# Reading a nanobody interface on eL22, one replacement at a time

The target is large ribosomal subunit protein eL22, and the binder is a nanobody. Structures and binding effects alike are calculated here, not measured. Numbering simply runs along each chain, without an antibody scheme.

Target sequence: MAVKPVSTPKAAKRVFKIDCSLPLGDSIFDMDNFQQYIASRIKVNGKTANLGEDIVVEADGDFLNVTTTIAFSKRYLKYLTKKFLKKNNFRDYMRVSATGSYTYTIKYFDLEGGDEEFEGEEEEN

Starting nanobody sequence: EVQLVESGGGVVQPGGSLRLSCVASRITRRLKLVAWYRQTPGNQRDWLATIDIDEWTKYADSVKGRFTVSRDNAKNTVYLQMNSLRPEDTALYYCRDILRDYWGQGTLVTVSS

A model of the two together, with the target as the first chain:
């Protein structure tokens, strides 16, 4: 049972990025839907739709940027992104790979015909 | 070498219908994630619809309600049913295997009175 009625502690400002250039370039991915999903699903103080000024979710070209001034984990962003892919029936064809300290990239994979896992190098979270 | 082959294009009057087909030219490559696109001269390709092997589908707003993508897995074939055709639907239509980035040569659809 989580009880957090007081303000969330401040943390260093960070910008987490999700590179969506592949599926956006192929037009099978809707950045507006993705942005709305992530913004609506991030929990702050145990509540969704409670971002305030502490978390800003914005599209910047082919990237979705999540700017935070409170504690927020890169792994949590990966989890939400994977759930979006599942909701949109992309999970069998797309993976979320770490491609930088604060960056994920959405990549295709195909298990048939000589496919390899596209798990990228994971940075610490 | 795997290629995709589109067929079913032609000339049709406004309000008419056409059904396009997309097959792999080689015998064993299952079409998993396939999309349809169209292109007019001087413009980039526009995405129209996507279908996966389990028949999950997604459509561009410009064609929702008029176009239907479907598939026959026994024939390894994907279809685009186009209804209520308009002159602005005139274009070269392509199918694409998204995962392997294979394209067909395109099939021309002309909608004119």
């Amino acid at each position: 049972m989580a009880v957090k009625p007081v303000s969330t502690p401040k943390a260093a400002k960070r910008v987490f990025k999700i590179d969506c250039s592949l599926p956006l370039g192929d037009s099978i991915f809707d950045m507006d839907n993705f942005q709305q999903y992530i913004a609506s699903r991030i929990k702050v103080n145990g509540k969704t739709a409670n971002l305030g000024e502490d978390i800003v979710v914005e599209a910047d070209g082919d990237f979705l940027n999540v700017t935070t001034t409170i504690a927020f984990s890169k792994r949590y962003l990966k989890y939400l992104t994977k759930k979006f892919l599942k909701k949109n029936n992309f999970r069998d064809y797309m993976r979320v790979s770490a491609t930088g300290s604060y960056t994920y990239t959405i990549k295709y994979f195909d298990l048939e015909g000589g496919d390899e896992e596209f798990e990228g190098e994971e940075e610490e979270n | 070498e795997v290629q995709l082959v589109e067929s079913g294009g032609g000339v049709v009057q406004p309000g008419g219908s056409l059904r396009l087909s997309c097959v792999a030219s080689r015998i064993t490559r299952r079409l998993k994630l396939v999309a349809w696109y169209r292109q007019t001269p001087g413009n980039q390709r526009d995405w129209l619809a996507t279908i996966d092997i389990d028949e999950w589908t997604k459509y561009a707003d410009s064609v929702k309600g008029r176009f239907t993508v479907s598939r026959d897995n026994a024939k390894n074939t994907v279809y685009l049913q186009m209804n209520s055709l308009r002159p602005e639907d005139t274009a070269l239509y392509y199918c694409r295997d998204i995962l392997r980035d294979y394209w067909g040569q395109g099939t021309l659809v002309t909608v004119s009175s």

## L33R

Problem: The parent sequence is the starting nanobody, with L33 in CDR1. What happens when this greasy, medium-sized side chain becomes a long, positively charged arginine?

Solution: The variant is a poorer predicted binder, so L33 stays. In the parent sequence, L33 rests against Y93 of the target. With R33, the model finds no placement it can trust, so there are no new contacts to read. Arginine is longer than leucine, and the extra length may be hard to accommodate here.

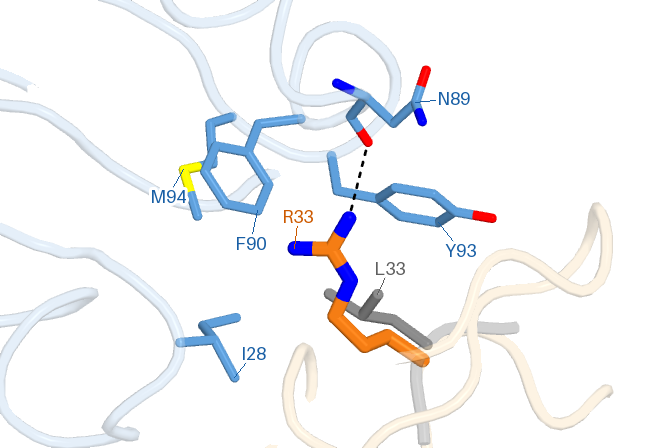
Close-up of L33R, with the old side chain in gray, the new one in orange and target residues, including I28, F90 and Y93, in blue. Here and below, any dashes link polar atoms that lie close in one sampled model; the text counts only contacts that most of the models share.

## I98F

Problem: I98 lies in CDR3 of the unchanged parent sequence. Does a larger, aromatic phenylalanine serve as well as the branched isoleucine?

Solution: Predicted affinity is lower, and the replacement is dropped. I98 normally nestles against the target's I28, in a loop, and Y108, in a strand. The F98 variant yields no dependable pose. A bulky ring probably does not suit a space that isoleucine fills, although no modelled contacts are available to confirm it.

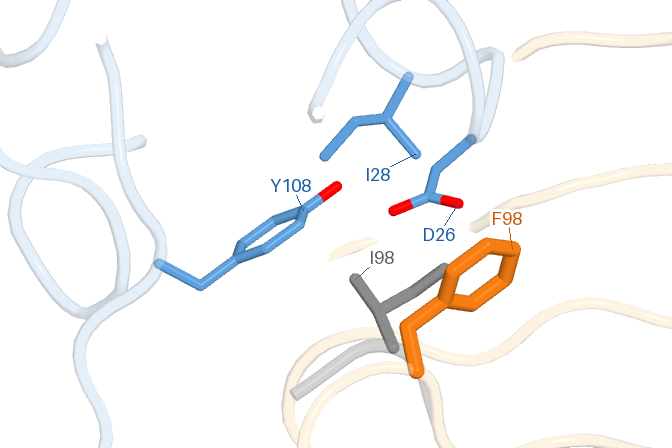
Close-up of I98F beside target residues D26, I28 and Y108.

## I98L

Problem: Leucine has the same number of atoms as isoleucine and is just as greasy, but it branches at a different point. Can it stand in at position 98 of the same parent sequence?

Solution: This, too, is a predicted loss, and I98 is kept. The contacts at stake are again those with I28 and Y108 of the target, and again the model commits to no binding pose. Since size and greasiness barely change, the shape of the side chain is the likelier issue.

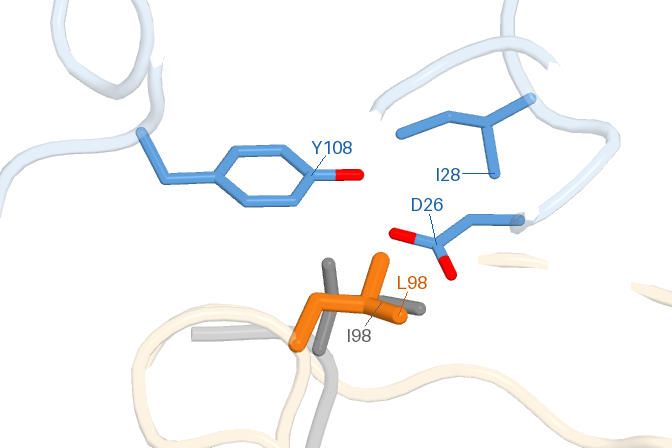
Close-up of I98L beside target residues D26, I28 and Y108.

## R96N

Problem: R96 is another CDR3 residue of the parent sequence. What if its long, positive side chain gives way to the short, neutral one of asparagine?

Solution: The replacement is predicted to be damaging and is not carried forward. R96 forms a salt bridge with D26, a helix residue of the target. Asparagine has no charge with which to keep that bridge, which plausibly accounts for the loss. The model offers no reliable pose for N96.

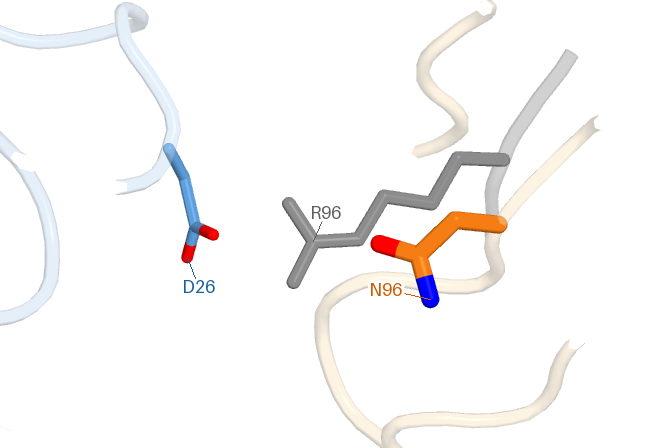
Close-up of R96N beside target residue D26.

## K58P

Problem: K58 sits towards the end of CDR2. What does the parent sequence gain or lose when this flexible, charged residue becomes a rigid proline?

Solution: It loses: the variant is a poorer predicted binder, and K58 remains. The lysine side chain hydrogen-bonds to the backbone of the target's I28. Proline's side chain cannot form a hydrogen bond, and its ring also stiffens the chain, so either effect could contribute. No trustworthy pose emerges to separate them.

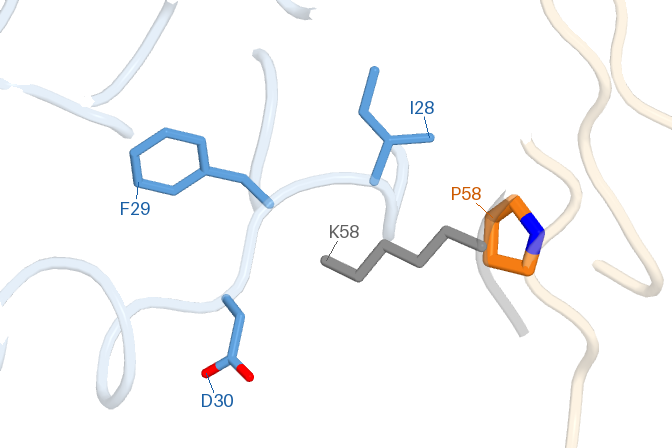
Close-up of K58P beside target residues I28, F29 and D30.

## K58R

Problem: At the same position, arginine keeps the positive charge and the length. Is that enough?

Solution: The replacement is predicted to be tolerated, with affinity about level with the parent sequence; without a gain, it is not adopted. The hydrogen bond from K58 to the I28 backbone disappears, and R58 only grazes the target's I28, N88 and F90. Keeping a long, positive side chain may be what makes this change milder than proline.

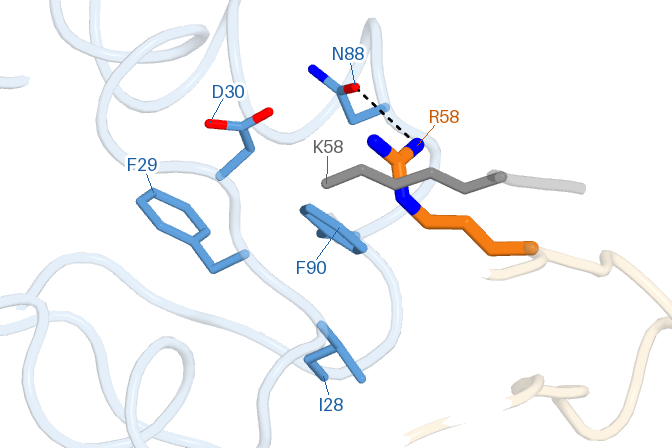
Close-up of K58R beside target residues I28, F29, N88 and F90.

## K32H

Problem: K32 belongs to CDR1. How does the parent sequence respond when its lysine is exchanged for histidine, which is shorter, ringed and less reliably charged?

Solution: Predicted affinity hardly moves, and K32 is retained. The lysine makes salt bridges with D110 and E112 of the target and also lies along E112. H32 gives these up and settles against the target's L111 instead. That new packing perhaps offsets the lost charge pairing.

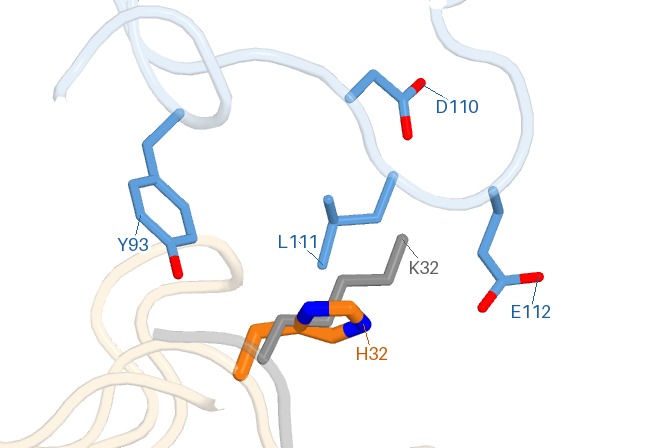
Close-up of K32H beside target residues Y93, D110, L111 and E112.

## I53V

Problem: I53, in CDR2, can be trimmed to valine, which is slightly smaller and equally greasy. Does so small a change register?

Solution: Barely, if at all: the variant is predicted to bind about as well as the parent sequence, which stays unchanged. I53 has only marginal contact with the target's Y93. In the variant the whole pose shifts, and the backbone of V53, not its side chain, hydrogen-bonds to Y93. The similar chemistry of the two residues fits the near-neutral result.

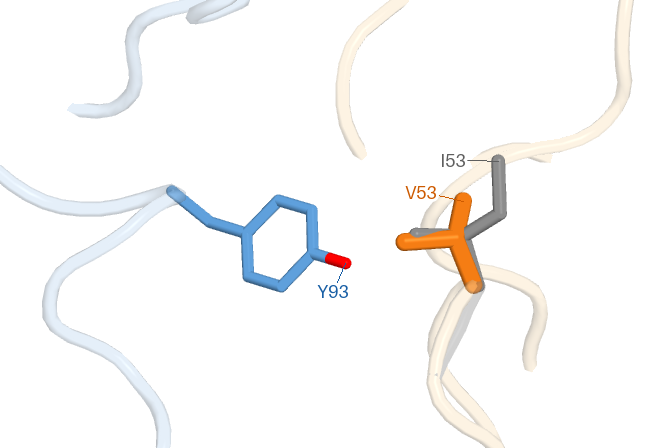
Close-up of I53V beside target residue Y93, with the old binder laid onto the new pose.

## D52V

Problem: D52 is also in CDR2. Can the parent sequence do without its negative charge, with greasy valine in its place?

Solution: The modelled interface neither clearly improves nor deteriorates, and D52 is kept. Both D52 and V52 pack against Y93 of the target, but the pose shifts around them. K32 now reaches Y93, L33 reaches I28 and D54 reaches N89. In exchange, Y37 loses its hydrogen bond to the D26 backbone, W56 leaves N89 and I98 leaves I28. These gains and losses may roughly cancel.

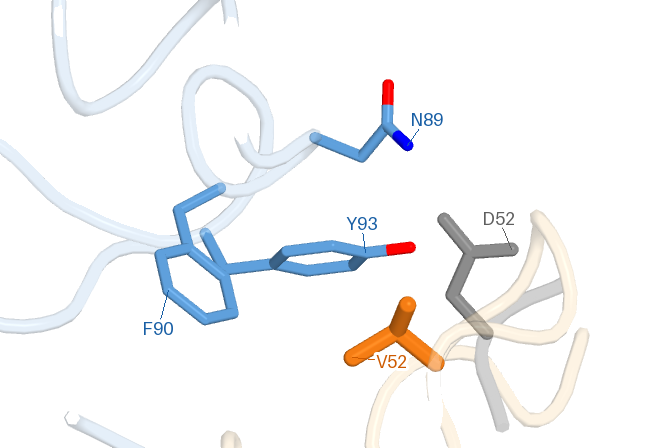
Close-up of D52V beside target residues N89, F90 and Y93.

## D54Y

Problem: D54 is a further CDR2 residue. What follows when this small, negative side chain becomes a large, neutral, aromatic tyrosine?

Solution: The variant is a better predicted binder, and Y54 joins the parent sequence. D54 sits close to D92 of the target, where like charges repel. Y54 removes that clash of charge, and it both hydrogen-bonds to D92 and packs against it, a likely source of the gain. Nearby, L33 and W56 now touch I28 and I98 touches D26, while Y37 loses its bond to the D26 backbone and W56 its contact with N89.

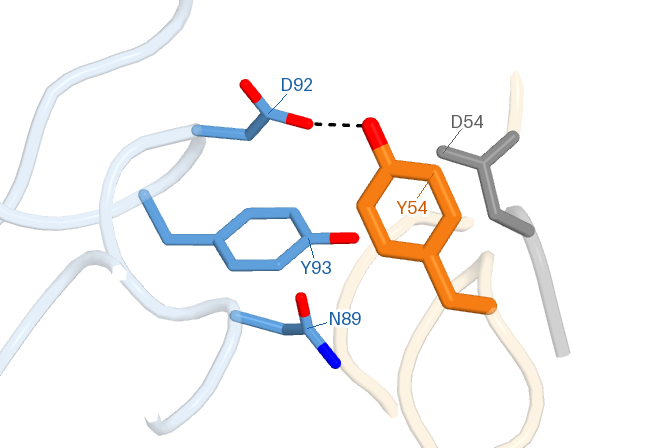
Close-up of D54Y beside target residues N89, D92 and Y93.

## R100K

Problem: The parent sequence now carries Y54. In its CDR3, can R100 be swapped for lysine, another positive residue?

Solution: The replacement is predicted to be advantageous, so K100 is carried forward with Y54. The contacts do not explain why. R100 holds a salt bridge with the target's D110, whereas K100 makes only slight contact with D110 and G113. On paper, that looks like a loss.

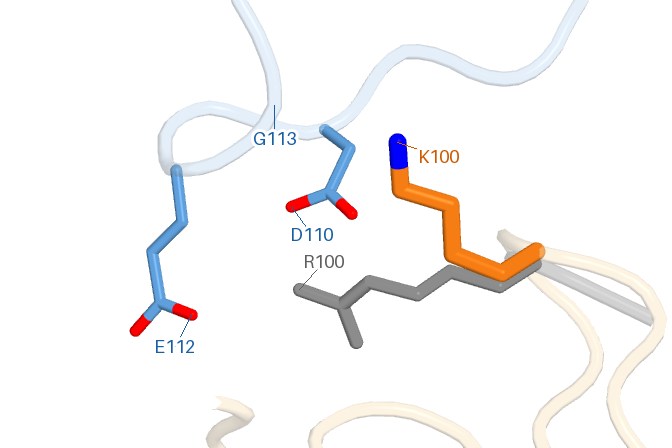
Close-up of R100K beside target residues D110, E112 and G113.

## L33A

Problem: Return to position 33 in CDR1, now in a parent sequence with Y54 and K100. What if leucine shrinks to alanine?

Solution: A large predicted gain follows, and A33 enters the parent sequence. L33 packs against the target's I28 and Y93; A33 keeps only a light touch on I28. Meanwhile the binder's T50 gains a side-chain hydrogen bond to the S27 backbone and packs against S27 and I28. The smaller residue may make room for this closer fit.

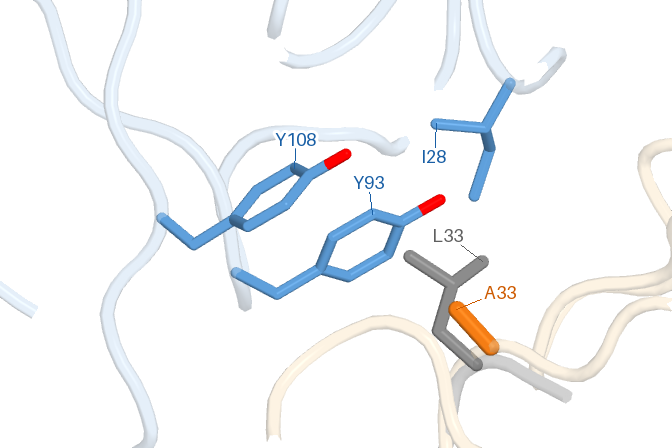
Close-up of L33A beside target residues I28, Y93 and Y108.

## R96K

Problem: With A33, Y54 and K100 in the parent sequence, does it matter which positive residue occupies position 96?

Solution: It matters greatly: predicted affinity is much lower with lysine, and R96 stays. Yet K96 still forms the salt bridge with the target's D26. The only other listed change is that W56 loses its packing on F29. Charge alone is evidently not sufficient here, and these contacts do not account for the size of the drop.

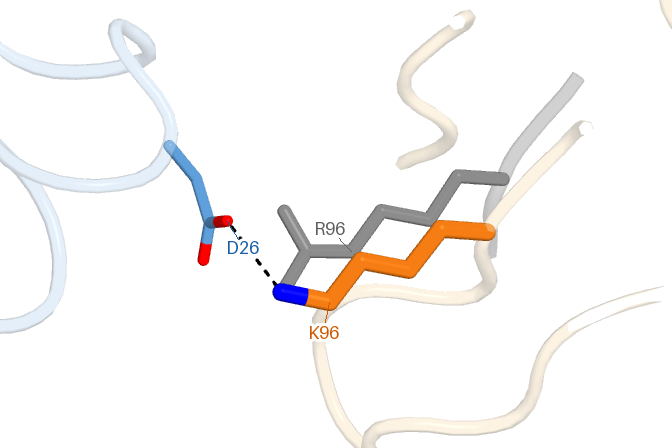
Close-up of R96K beside target residue D26.

## W56H

Problem: W56 is the large aromatic residue of CDR2. Can histidine, with a smaller and more polar ring, replace it in the same parent sequence?

Solution: The modelled interface deteriorates sharply, and W56 is retained. Tryptophan packs across I28, F29 and F90 of the target; H56 packs only on N89. The pose shifts, T50 loses its hydrogen bond and packing at S27, and I53 picks up a contact with D92. Histidine probably offers too little greasy surface for this patch.

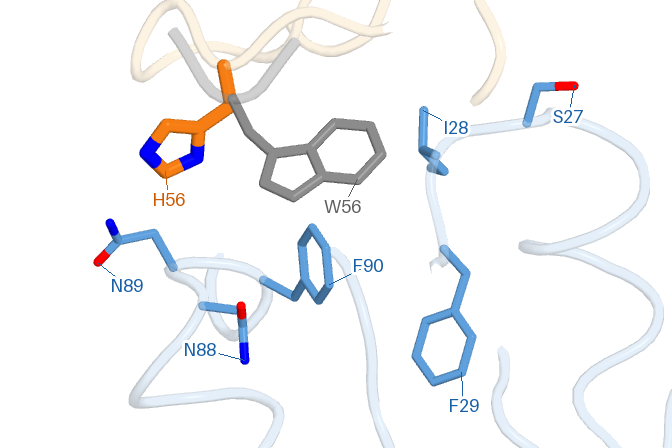
Close-up of W56H beside target residues I28, F29, N89 and F90.

## D52N

Problem: Asparagine is nearly the same size as aspartate but neutral. What does it do at position 52 of this parent sequence?

Solution: The outcome is a large predicted loss, so D52 remains. In this parent, D52 hydrogen-bonds to the target's Y93 and packs on it; with N52 the model reaches no confident placement. Loss of charge is not a sufficient reason, because valine is tolerated here in the starting sequence. The contacts leave the difference unexplained.

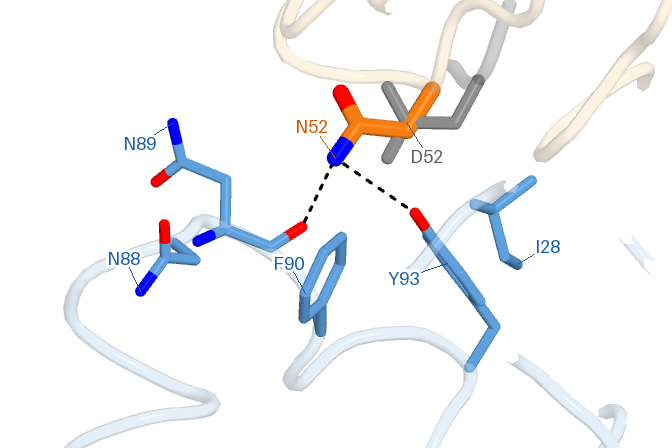
Close-up of D52N beside target residues I28, N89, F90 and Y93.

## T50L

Problem: T50, in CDR2, is small and able to hydrogen-bond. Does a larger, purely greasy leucine do better in the parent sequence?

Solution: No; the variant is a far poorer predicted binder, and T50 is kept. Leucine still packs on the target's I28 but cannot make the side-chain hydrogen bond to the S27 backbone, a plausible part of the loss. W56 also leaves F29 and F90, and K58 loses its bond to the F29 backbone. A new salt bridge between R30 and the target's E112 does not make up for this.

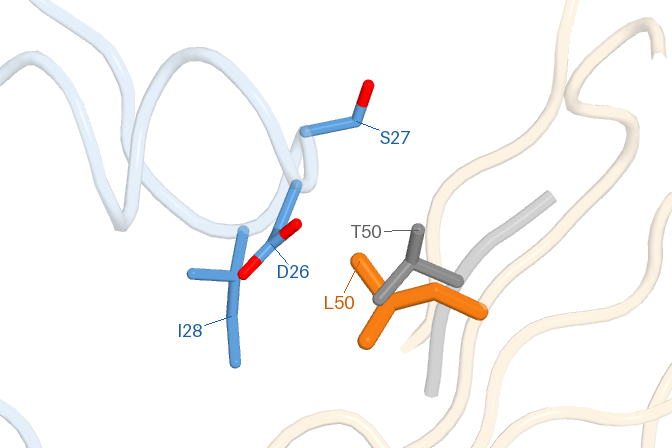
Close-up of T50L beside target residues D26, S27 and I28.

## The overall best design

The best design is the starting sequence with L33A/D54Y/R100K. It is predicted to bind far better than the start, though its modelled interface earns only moderate confidence.

Final nanobody sequence: EVQLVESGGGVVQPGGSLRLSCVASRITRRLKAVAWYRQTPGNQRDWLATIDIYEWTKYADSVKGRFTVSRDNAKNTVYLQMNSLRPEDTALYYCRDILKDYWGQGTLVTVSS

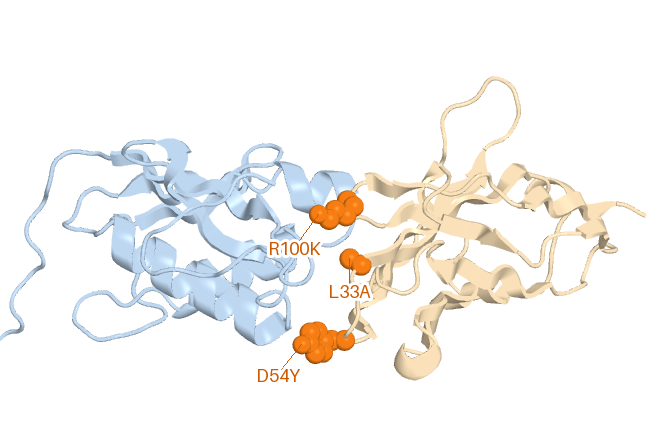
The whole final complex, with the target in pale blue, the binder in pale orange and the side chains that differ from the start as orange spheres.

## What this target wants from a binder

The predictions favor a CDR2 that grips the loops at S27–F29 and N89–Y93. Position 56 needs a broad aromatic, and tryptophan is much preferred to histidine. Position 50 suits a small side chain that hydrogen-bonds to the S27 backbone. Position 54 favors tyrosine over aspartate, since the target's D92 makes another negative charge nearby unwelcome. At position 58, a long positive side chain is the safer choice, and proline is best avoided. Aspartate is the safe option at 52, though the evidence there depends on the surrounding sequence.

In CDR3, position 96 calls for arginine specifically, facing D26, and position 98 for isoleucine, against I28 and Y108. L99 packs on Y93 and Y108 but is untested. Lysine is favored at 100, for reasons the contacts leave open.

In CDR1, position 33 wants to be small: alanine is favored, arginine is not. The acidic D110 attracts R29 and K32 in the final model, yet histidine at 32 is tolerated in the starting sequence, so that charge looks helpful rather than essential.

The broader lesson is to match the target's acids with positive or hydrogen-bonding side chains, cover its greasy loop residues with a large aromatic, and avoid bulk where the fit is close. A preserved salt bridge does not guarantee a preserved prediction.